Researcher: The target is an orphan protein, possibly just one domain of it: MNTHESAELMLETGLFYTATTLARTFRESPEKGQRVIKNILANARYTVLVDHSPVKKYKVTAIDGRTMTIDQLQRKAILIKRPCFIGAQQV

The starting binder is this nanobody: QVQLQESGGGLVQAGGSLRLSCAASGSLSGILLSTWYRQAPGKQREWVATMDRNGATNYASSVEGRFTLSRDNAKNTVYLQMNSLKPEDTAVYYCNLETLDDDYWGQGTQVTVSS

Predicted starting complex, target first:
């Protein structure tokens, strides 16, 4: 698990994660999960919502202003009849 | 080794005010989140307030409008101003600083509000 990969998954699921639950999702150690969360909190590209009840949990709500992953945008564009621009620009 | 020390606790009558301080005894890396929790005897630890690295604050509904979180970045010190205190605010208050390197907890400071 790297920082960006983890943040994209968190954005896609829209769920709150602890260090442990995030690490478990990638089958990594809780220490790695904590490091990734700190890196996400430290980088302004990530918008994070923190829930404190009963324990501290983190949700990524945007990445560089996007509230949807690239994959979600591609799927939405495919469901729209003839997505002529977004699909053609995907490289 | 960095240690956090809370201070400013004590005994106060209902309606009174206290200001809690959370100061590091050493050099800290960048603070990402500053959080106050409290725990009354026999109860679970309760979240009180959080400030992110940009200075944005959030409060538990039980304290919103009465408590104010602030920070002095030059001193690496976080403050909790507690106004209009109630007996139900009686608890040990804990400071938590989540930093780039590690997470730090204070030992706690007792706040007792008498009627």
């Amino acid at each position: 698990m790297n920082t960006h990969e983890s943040a994209e998954l968190m954005l896609e699921t829209g769920l709150f994660y602890t260090a442990t639950t995030l690490a478990r999702t990638f089958r990594e150690s809780p220490e790695k999960g904590q490091r990734v969360i700190k890196n996400i909190l430290a980088n302004a590209r990530y918008t994070v919502l923190v829930d404190h009840s009963p324990v501290k949990k983190y949700k990524v709500t945007a990445i560089d202003g996007r509230t949807m992953t690239i994959d979600q945008l591609q799927r939405k564009a495919i469901l729209i009849k003839r997505p002529c621009f977004i699909g053609a620009q995907q490289v | 080794q960095v240690q956090l020390q809370e201070s400013g606790g004590g005994l106060v009558q209902a309606g009174g005010s206290l200001r809690l301080s959370c100061a590091a005894s050493g050099s800290l890396s960048g603070i990402l989140l500053s959080t106050w929790y409290r725990q009354a005897p026999g109860k679970q630890r309760e979240w009180v307030a959080t400030m992110d690295r940009n200075g944005a604050t959030n409060y538990a509904s039980s304290v919103e409008g009465r408590f104010t979180l602030s920070r002095d970045n030059a001193k690496n010190t976080v403050y909790l101003q507690m106004n209009s205190l109630k007996p139900e605010d009686t608890a040990v208050y804990y400071c938590n600083l989540e930093t780039l390197d590690d997470d730090y907890w204070g030992q706690g400071t007792q706040v007792t509000v008498s009627s």

How does it sit?

Modeller: All structures and binding effects here are computed predictions, not laboratory measurements. Numbering is sequential along each chain, with no antibody scheme.

In the binder's CDR1 loop, Leu32 and Leu33 rest against a target helix around Leu41. Framework Trp47 and CDR2 Thr50 meet target His52, while CDR2 Arg53 reaches target Ala42. CDR3 supplies polar contacts: Glu98 forms salt bridges with target Lys38 and Lys56 and a hydrogen bond to target Tyr58. Binder Asn96 also bonds to that Lys56, and binder Thr99 and Asp103 engage that Lys38.

Researcher: Binder Leu33 lies against target Leu41 and Val50. How does Leu33Ser alter the interaction?

Modeller: The predicted interaction is diminished, and no reliable binding pose emerges. Serine is probably too small and polar to cover that hydrophobic patch. The starting design remains the current lead.

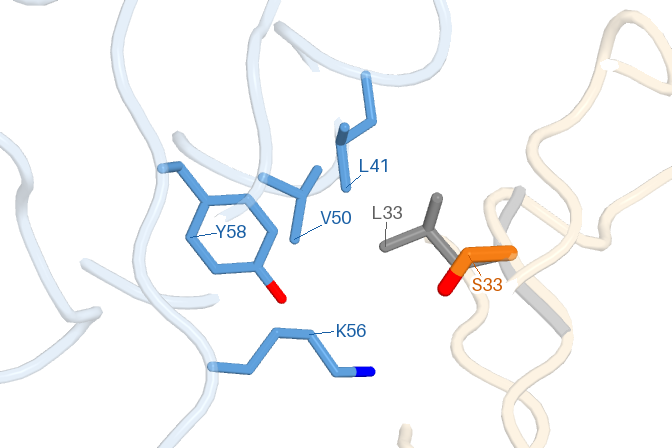
Leu33Ser overlaid on the earlier pose, with the old side chain gray, the new one orange, and target Leu41, Val50, Lys56 and Tyr58 blue. Throughout, dashed lines are the polar contacts of just the one model drawn; the discussion ignores those that don't recur across predictions.

Researcher: Binder Thr35, in CDR1, grazes target His52 and Lys56. Would Thr35Ile leave binding unaffected?

Modeller: Yes, predicted binding is essentially unaffected. Isoleucine settles against target His52, but apparently adds too little to matter, so the change is not kept.

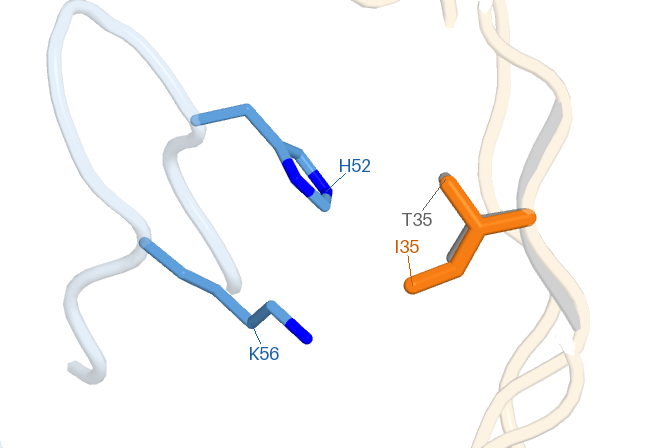
Thr35Ile near target His52 and Lys56, with the old binder overlaid on the new pose.

Researcher: What would you expect from Leu33Tyr, replacing the binder leucine beside target Leu41 and Val50?

Modeller: Probably weaker binding. The variant has no dependable modelled pose. Tyrosine offers plenty of surface, but its rigid ring and hydroxyl may fit poorly where a branched aliphatic chain sits.

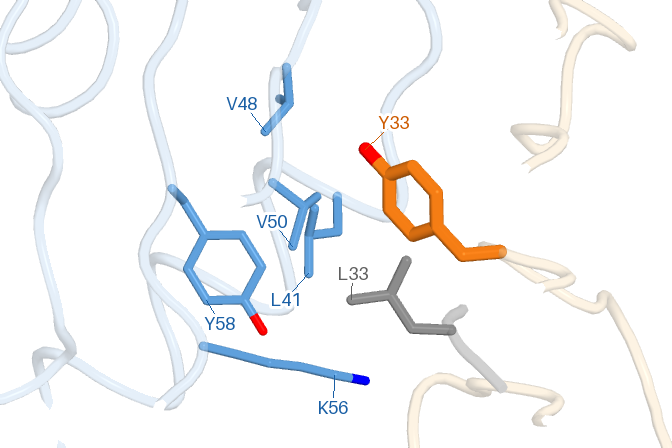
Leu33Tyr with target Leu41, Val48, Val50, Lys56 and Tyr58.

Researcher: Binder Thr50 touches target His52 and hydrogen-bonds to it. Is Thr50Met an improvement?

Modeller: No, computed binding is neither better nor worse. Methionine gives up the hydrogen bond, keeps contact with target His52 and reaches target Val50. Loss and gain may cancel, and threonine stays.

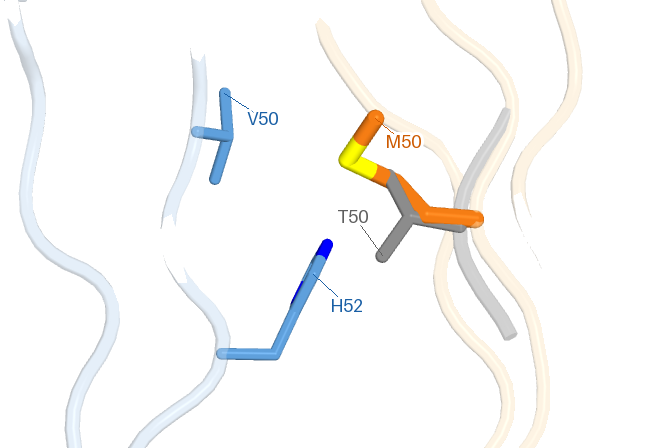
Thr50Met beside target Val50 and His52.

Researcher: In CDR3, binder Asp102 only brushes target Lys38. What does Asp102Ser do to the interaction?

Modeller: It leaves the modelled interaction about the same and is not adopted. Serine brushes the lysine just as lightly. This charge seems dispensable, perhaps because binder Glu98 and Asp103 already pair with that lysine.

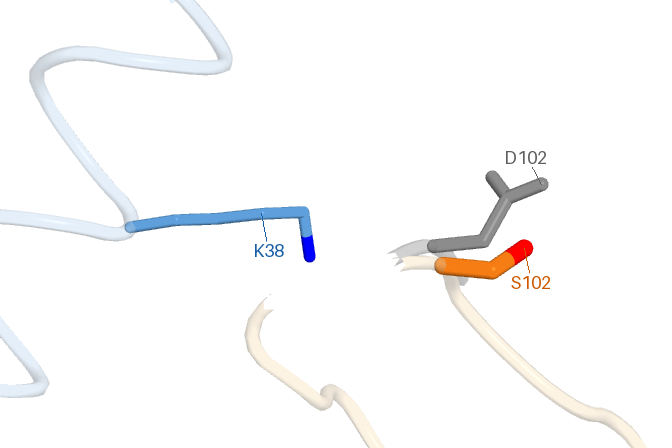
Asp102Ser near target Lys38.

Researcher: Binder Arg53 leans on target Ala42 and hydrogen-bonds to its backbone. Is it true that Arg53Gly would leave binding unaffected?

Modeller: Yes, essentially, in the prediction. Glycine makes no consistent target contact, which suggests the arginine contributes little overall. The current lead is unchanged.

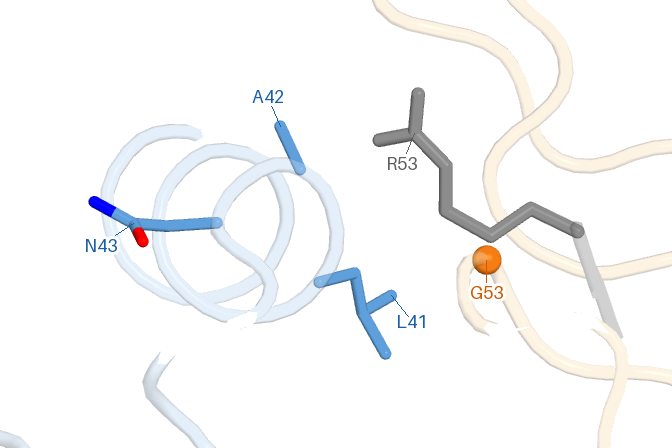
Arg53Gly with target Leu41, Ala42 and Asn43.

Researcher: Back at binder Thr35, just within reach of target His52 and Lys56, what should Thr35Ala do to binding strength?

Modeller: Probably nothing, going by the prediction. Alanine has no lasting contact with the target, so threonine's light touch appears to count for little.

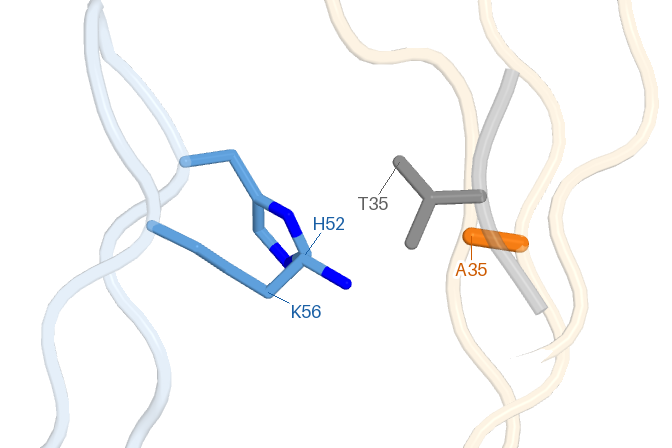
Thr35Ala near target His52 and Lys56.

Researcher: Binder Leu32 sits against Lys38, Leu41 and Ala42 on the target helix. Does Leu32Glu improve binding?

Modeller: No, it is a predicted regression, with no trustworthy pose. Glutamate might seem a natural partner for lysine, but the leucine and alanine are nonpolar, as is much of the lysine's chain. Burying a charge there probably costs more than it returns.

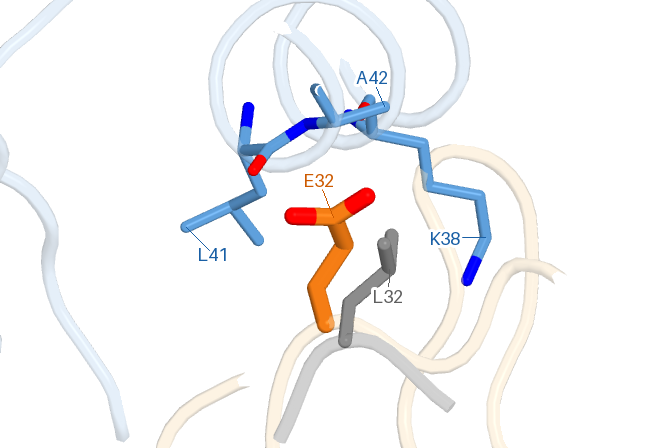
Leu32Glu overlaid on the earlier pose, with target Lys38, Leu41 and Ala42.

Researcher: How does Leu33Phe, at the binder's contact with target Leu41 and Val50, alter the interaction?

Modeller: The computed interaction is diminished, and the binder's placement becomes uncertain. Phenylalanine lacks tyrosine's hydroxyl yet also loses ground, so hydrophobicity alone seems insufficient. Shape probably matters too.

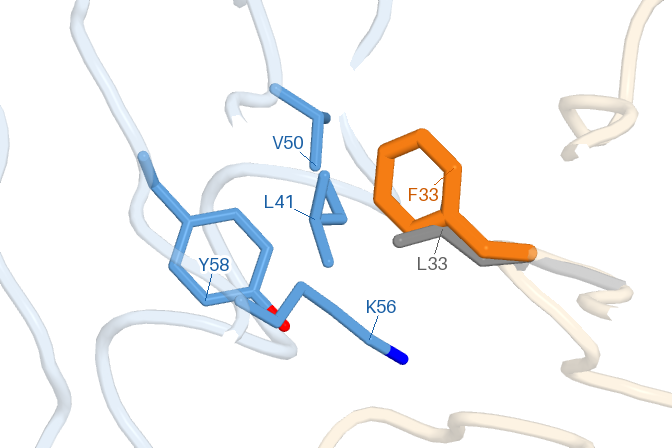
Leu33Phe overlaid on the earlier pose, with target Leu41, Val50, Lys56 and Tyr58.

Researcher: Would Leu33Trp, replacing that same leucine against target Leu41 and Val50, leave binding unaffected?

Modeller: No, binding is predicted to drop, again without a convincing pose. The large indole plausibly overfills a space suited to leucine, which stays.

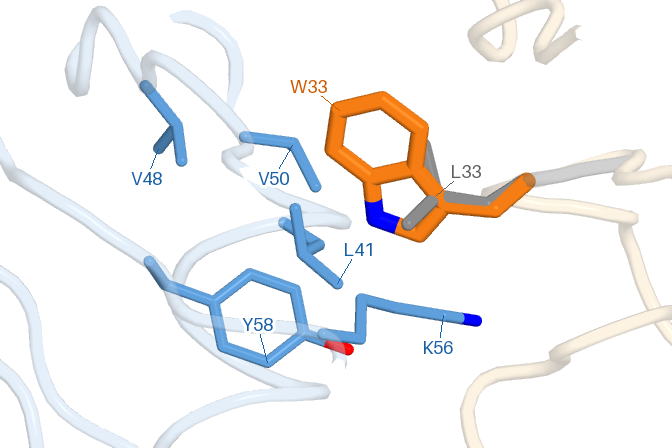
Leu33Trp overlaid on the earlier pose, near target Leu41, Val48 and Val50.

Researcher: Given binder Thr35's glancing contact with target His52 and Lys56, what do you expect of Thr35Val?

Modeller: Probably no effect on modelled binding. Valine rests against target His52, as isoleucine does, without a clear benefit. The position looks tolerant, and the starting design is still the current lead.

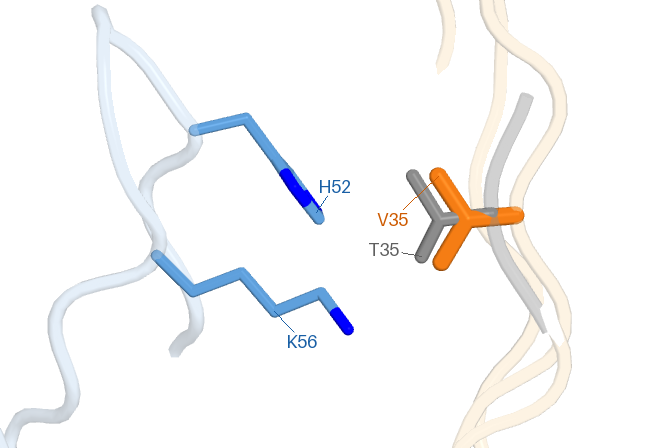
Thr35Val beside target His52 and Lys56.

Researcher: Binder Asp52, in CDR2, has no stable contact with the target. Is Asp52Val an improvement?

Modeller: Yes, a predicted improvement, and it becomes the current lead. Valine nestles against target Val50. Binder Thr50 now touches that residue too, and binder Asn58 hydrogen-bonds to its backbone. Meanwhile, binder Leu33 loses contact with it, and the hydrogen bonds from binder Asn96 to target Lys56 and binder Glu98 to target Tyr58 disappear. Replacing a charge with a nonpolar group probably lets CDR2 settle on the hydrophobic strand, outweighing those losses.

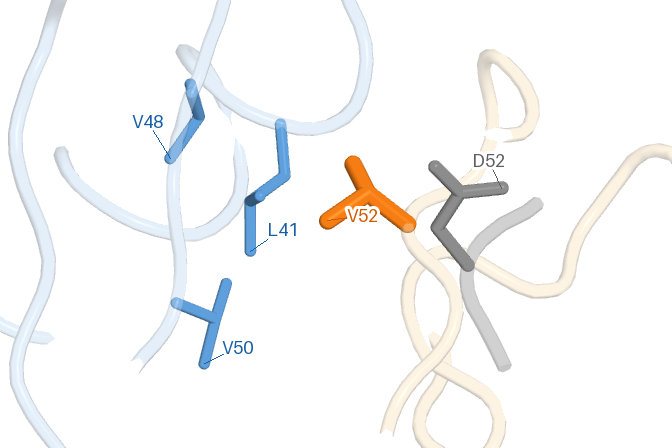
Asp52Val with target Leu41, Val48 and Val50.

Researcher: In this lead, CDR3 Leu100 presses against target Lys38. How does Leu100Pro alter the interaction?

Modeller: The predicted interaction is diminished, so leucine stays. Proline's backbone accepts a hydrogen bond from the lysine, but the packing is gone. That loss, or proline's constraint on the loop, may be responsible.

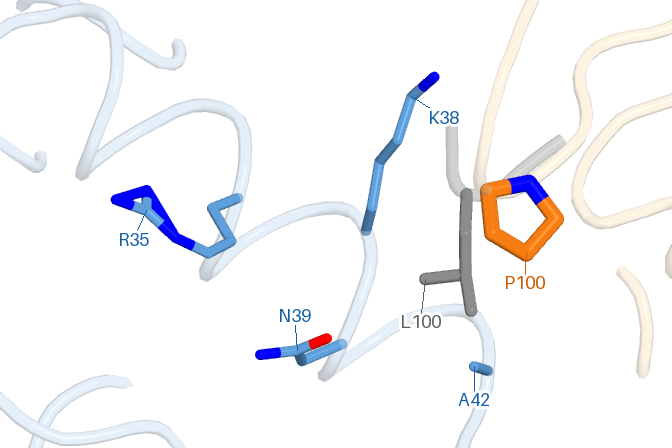
Leu100Pro with target Arg35, Lys38, Asn39 and Ala42.

Researcher: Binder Leu33 now rests only on target Leu41. Would Leu33His leave binding unaffected?

Modeller: No, predicted binding drops sharply, and no credible pose remains. Even with its reduced contact, leucine seems important. A polar ring likely suits neither the shape nor the chemistry of this spot.

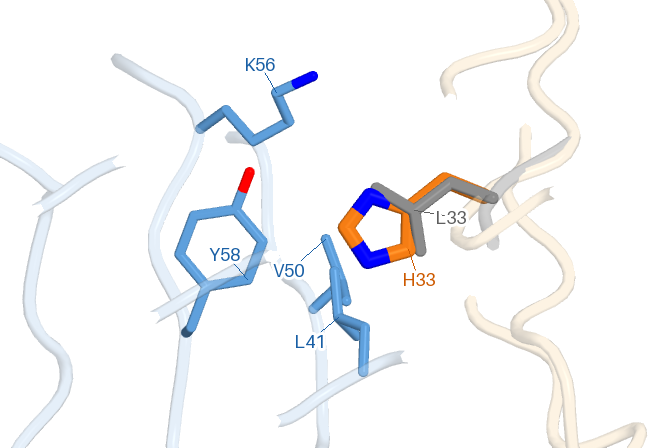
Leu33His overlaid on the earlier pose, with target Leu41, Val50, Lys56 and Tyr58.

Researcher: Binder Asn54, in CDR2, skims target Tyr46 and Thr47. What would you expect Asn54Tyr to do?

Modeller: Strengthen binding, according to the prediction, and the change joins Asp52Val in the current lead. Tyrosine lies across target Ala42, Asn43 and Ala44, where the helix ends, and its backbone hydrogen-bonds to that of target Val48. Binder Arg53 loses its bond to target Ala42. The ring's broad contact and the backbone pairing probably more than compensate.

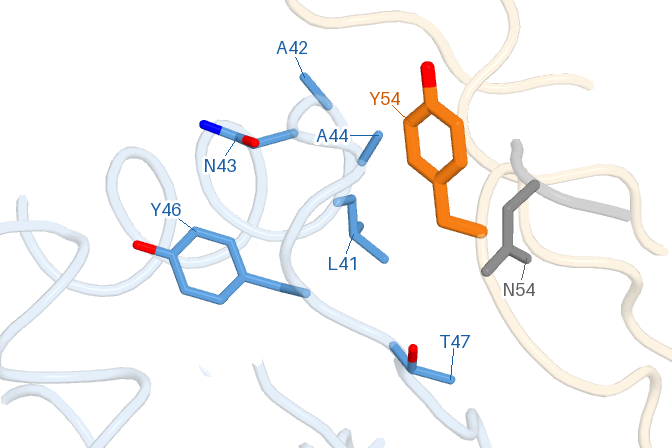
Asn54Tyr near target Ala42, Asn43, Ala44, Tyr46 and Thr47.

Researcher: With binder Tyr54 covering target Ala42 through Ala44 and bonding to target Val48, is Tyr54Ser an improvement?

Modeller: No, a computed regression, so tyrosine is retained. Serine holds no steady contact, not even the backbone bond. This suggests the ring helps position the main chain for pairing.

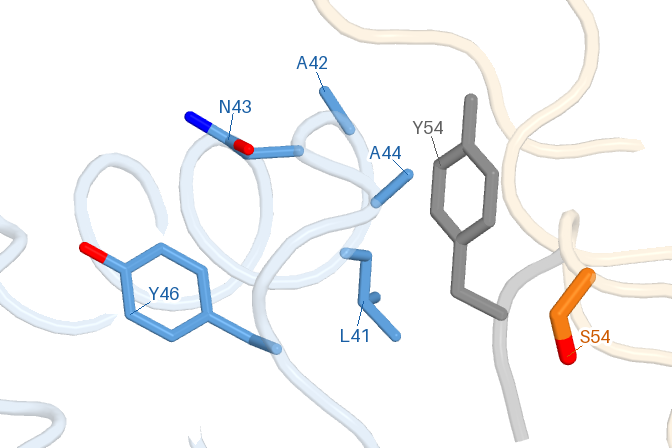
Tyr54Ser with target Leu41, Ala42, Asn43, Ala44 and Tyr46.

Researcher: Binder Ala56, also in CDR2, scarcely reaches target Val48 and Leu49. How does Ala56His alter the interaction?

Modeller: The predicted interaction is enhanced, and the change is kept. Histidine contacts target Thr47, Leu49 and Thr61, hydrogen-bonds to that Thr61, and pairs backbone to backbone with target Val48. Binder Leu32 loses contact with target Lys38. A ring that can both pack and hydrogen-bond probably suits this partly polar strand surface.

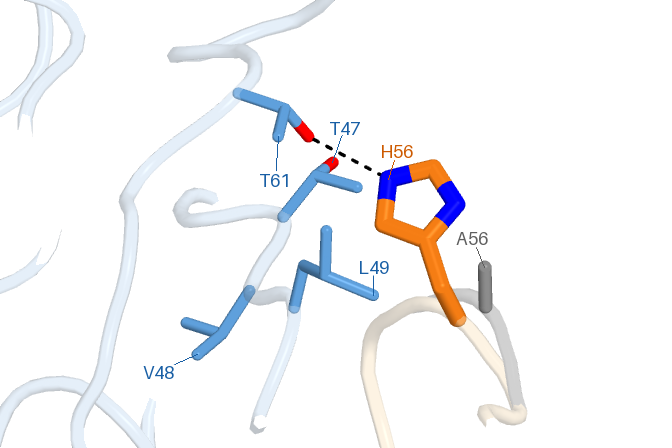
Ala56His with target Thr47, Val48, Leu49 and Thr61.

Researcher: Which design comes out best overall?

Modeller: The one carrying Asp52Val, Asn54Tyr and Ala56His: QVQLQESGGGLVQAGGSLRLSCAASGSLSGILLSTWYRQAPGKQREWVATMVRYGHTNYASSVEGRFTLSRDNAKNTVYLQMNSLKPEDTAVYYCNLETLDDDYWGQGTQVTVSS

It is predicted to bind far better than the starting design, and its interface is modelled with confidence.

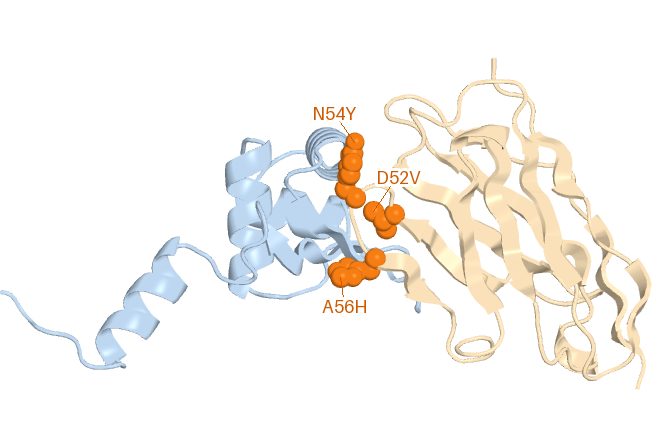
The whole final complex, with the target pale blue, the binder pale orange, and side chains that differ from the start as orange spheres.

Researcher: What does this target want from a binder?

Modeller: The predictions favor a CDR2 fitted closely along the target strand from Thr47 to Val50. That means a compact hydrophobic residue at binder position 52, an aromatic at 54 over the helix end, and a hydrogen-bonding ring at 56 beside target Thr61. Bonds to the backbone of target Val48 and Val50 accompany this packing.

They also favor keeping leucines at binder positions 32, 33 and 100 against the helix. Binder Glu98 pairs with target Lys38 and Lys56, and binder Tyr37 and Trp47 contact target His52, though no variant tests those binder residues. Binder positions 35, 50, 53 and 102 tolerate the changes tried on the starting design, without gain.

The changes to avoid in the binder, on these predictions, are glutamate at 32, serine or an aromatic ring at 33, proline at 100, and shrinking the tyrosine at 54 to serine.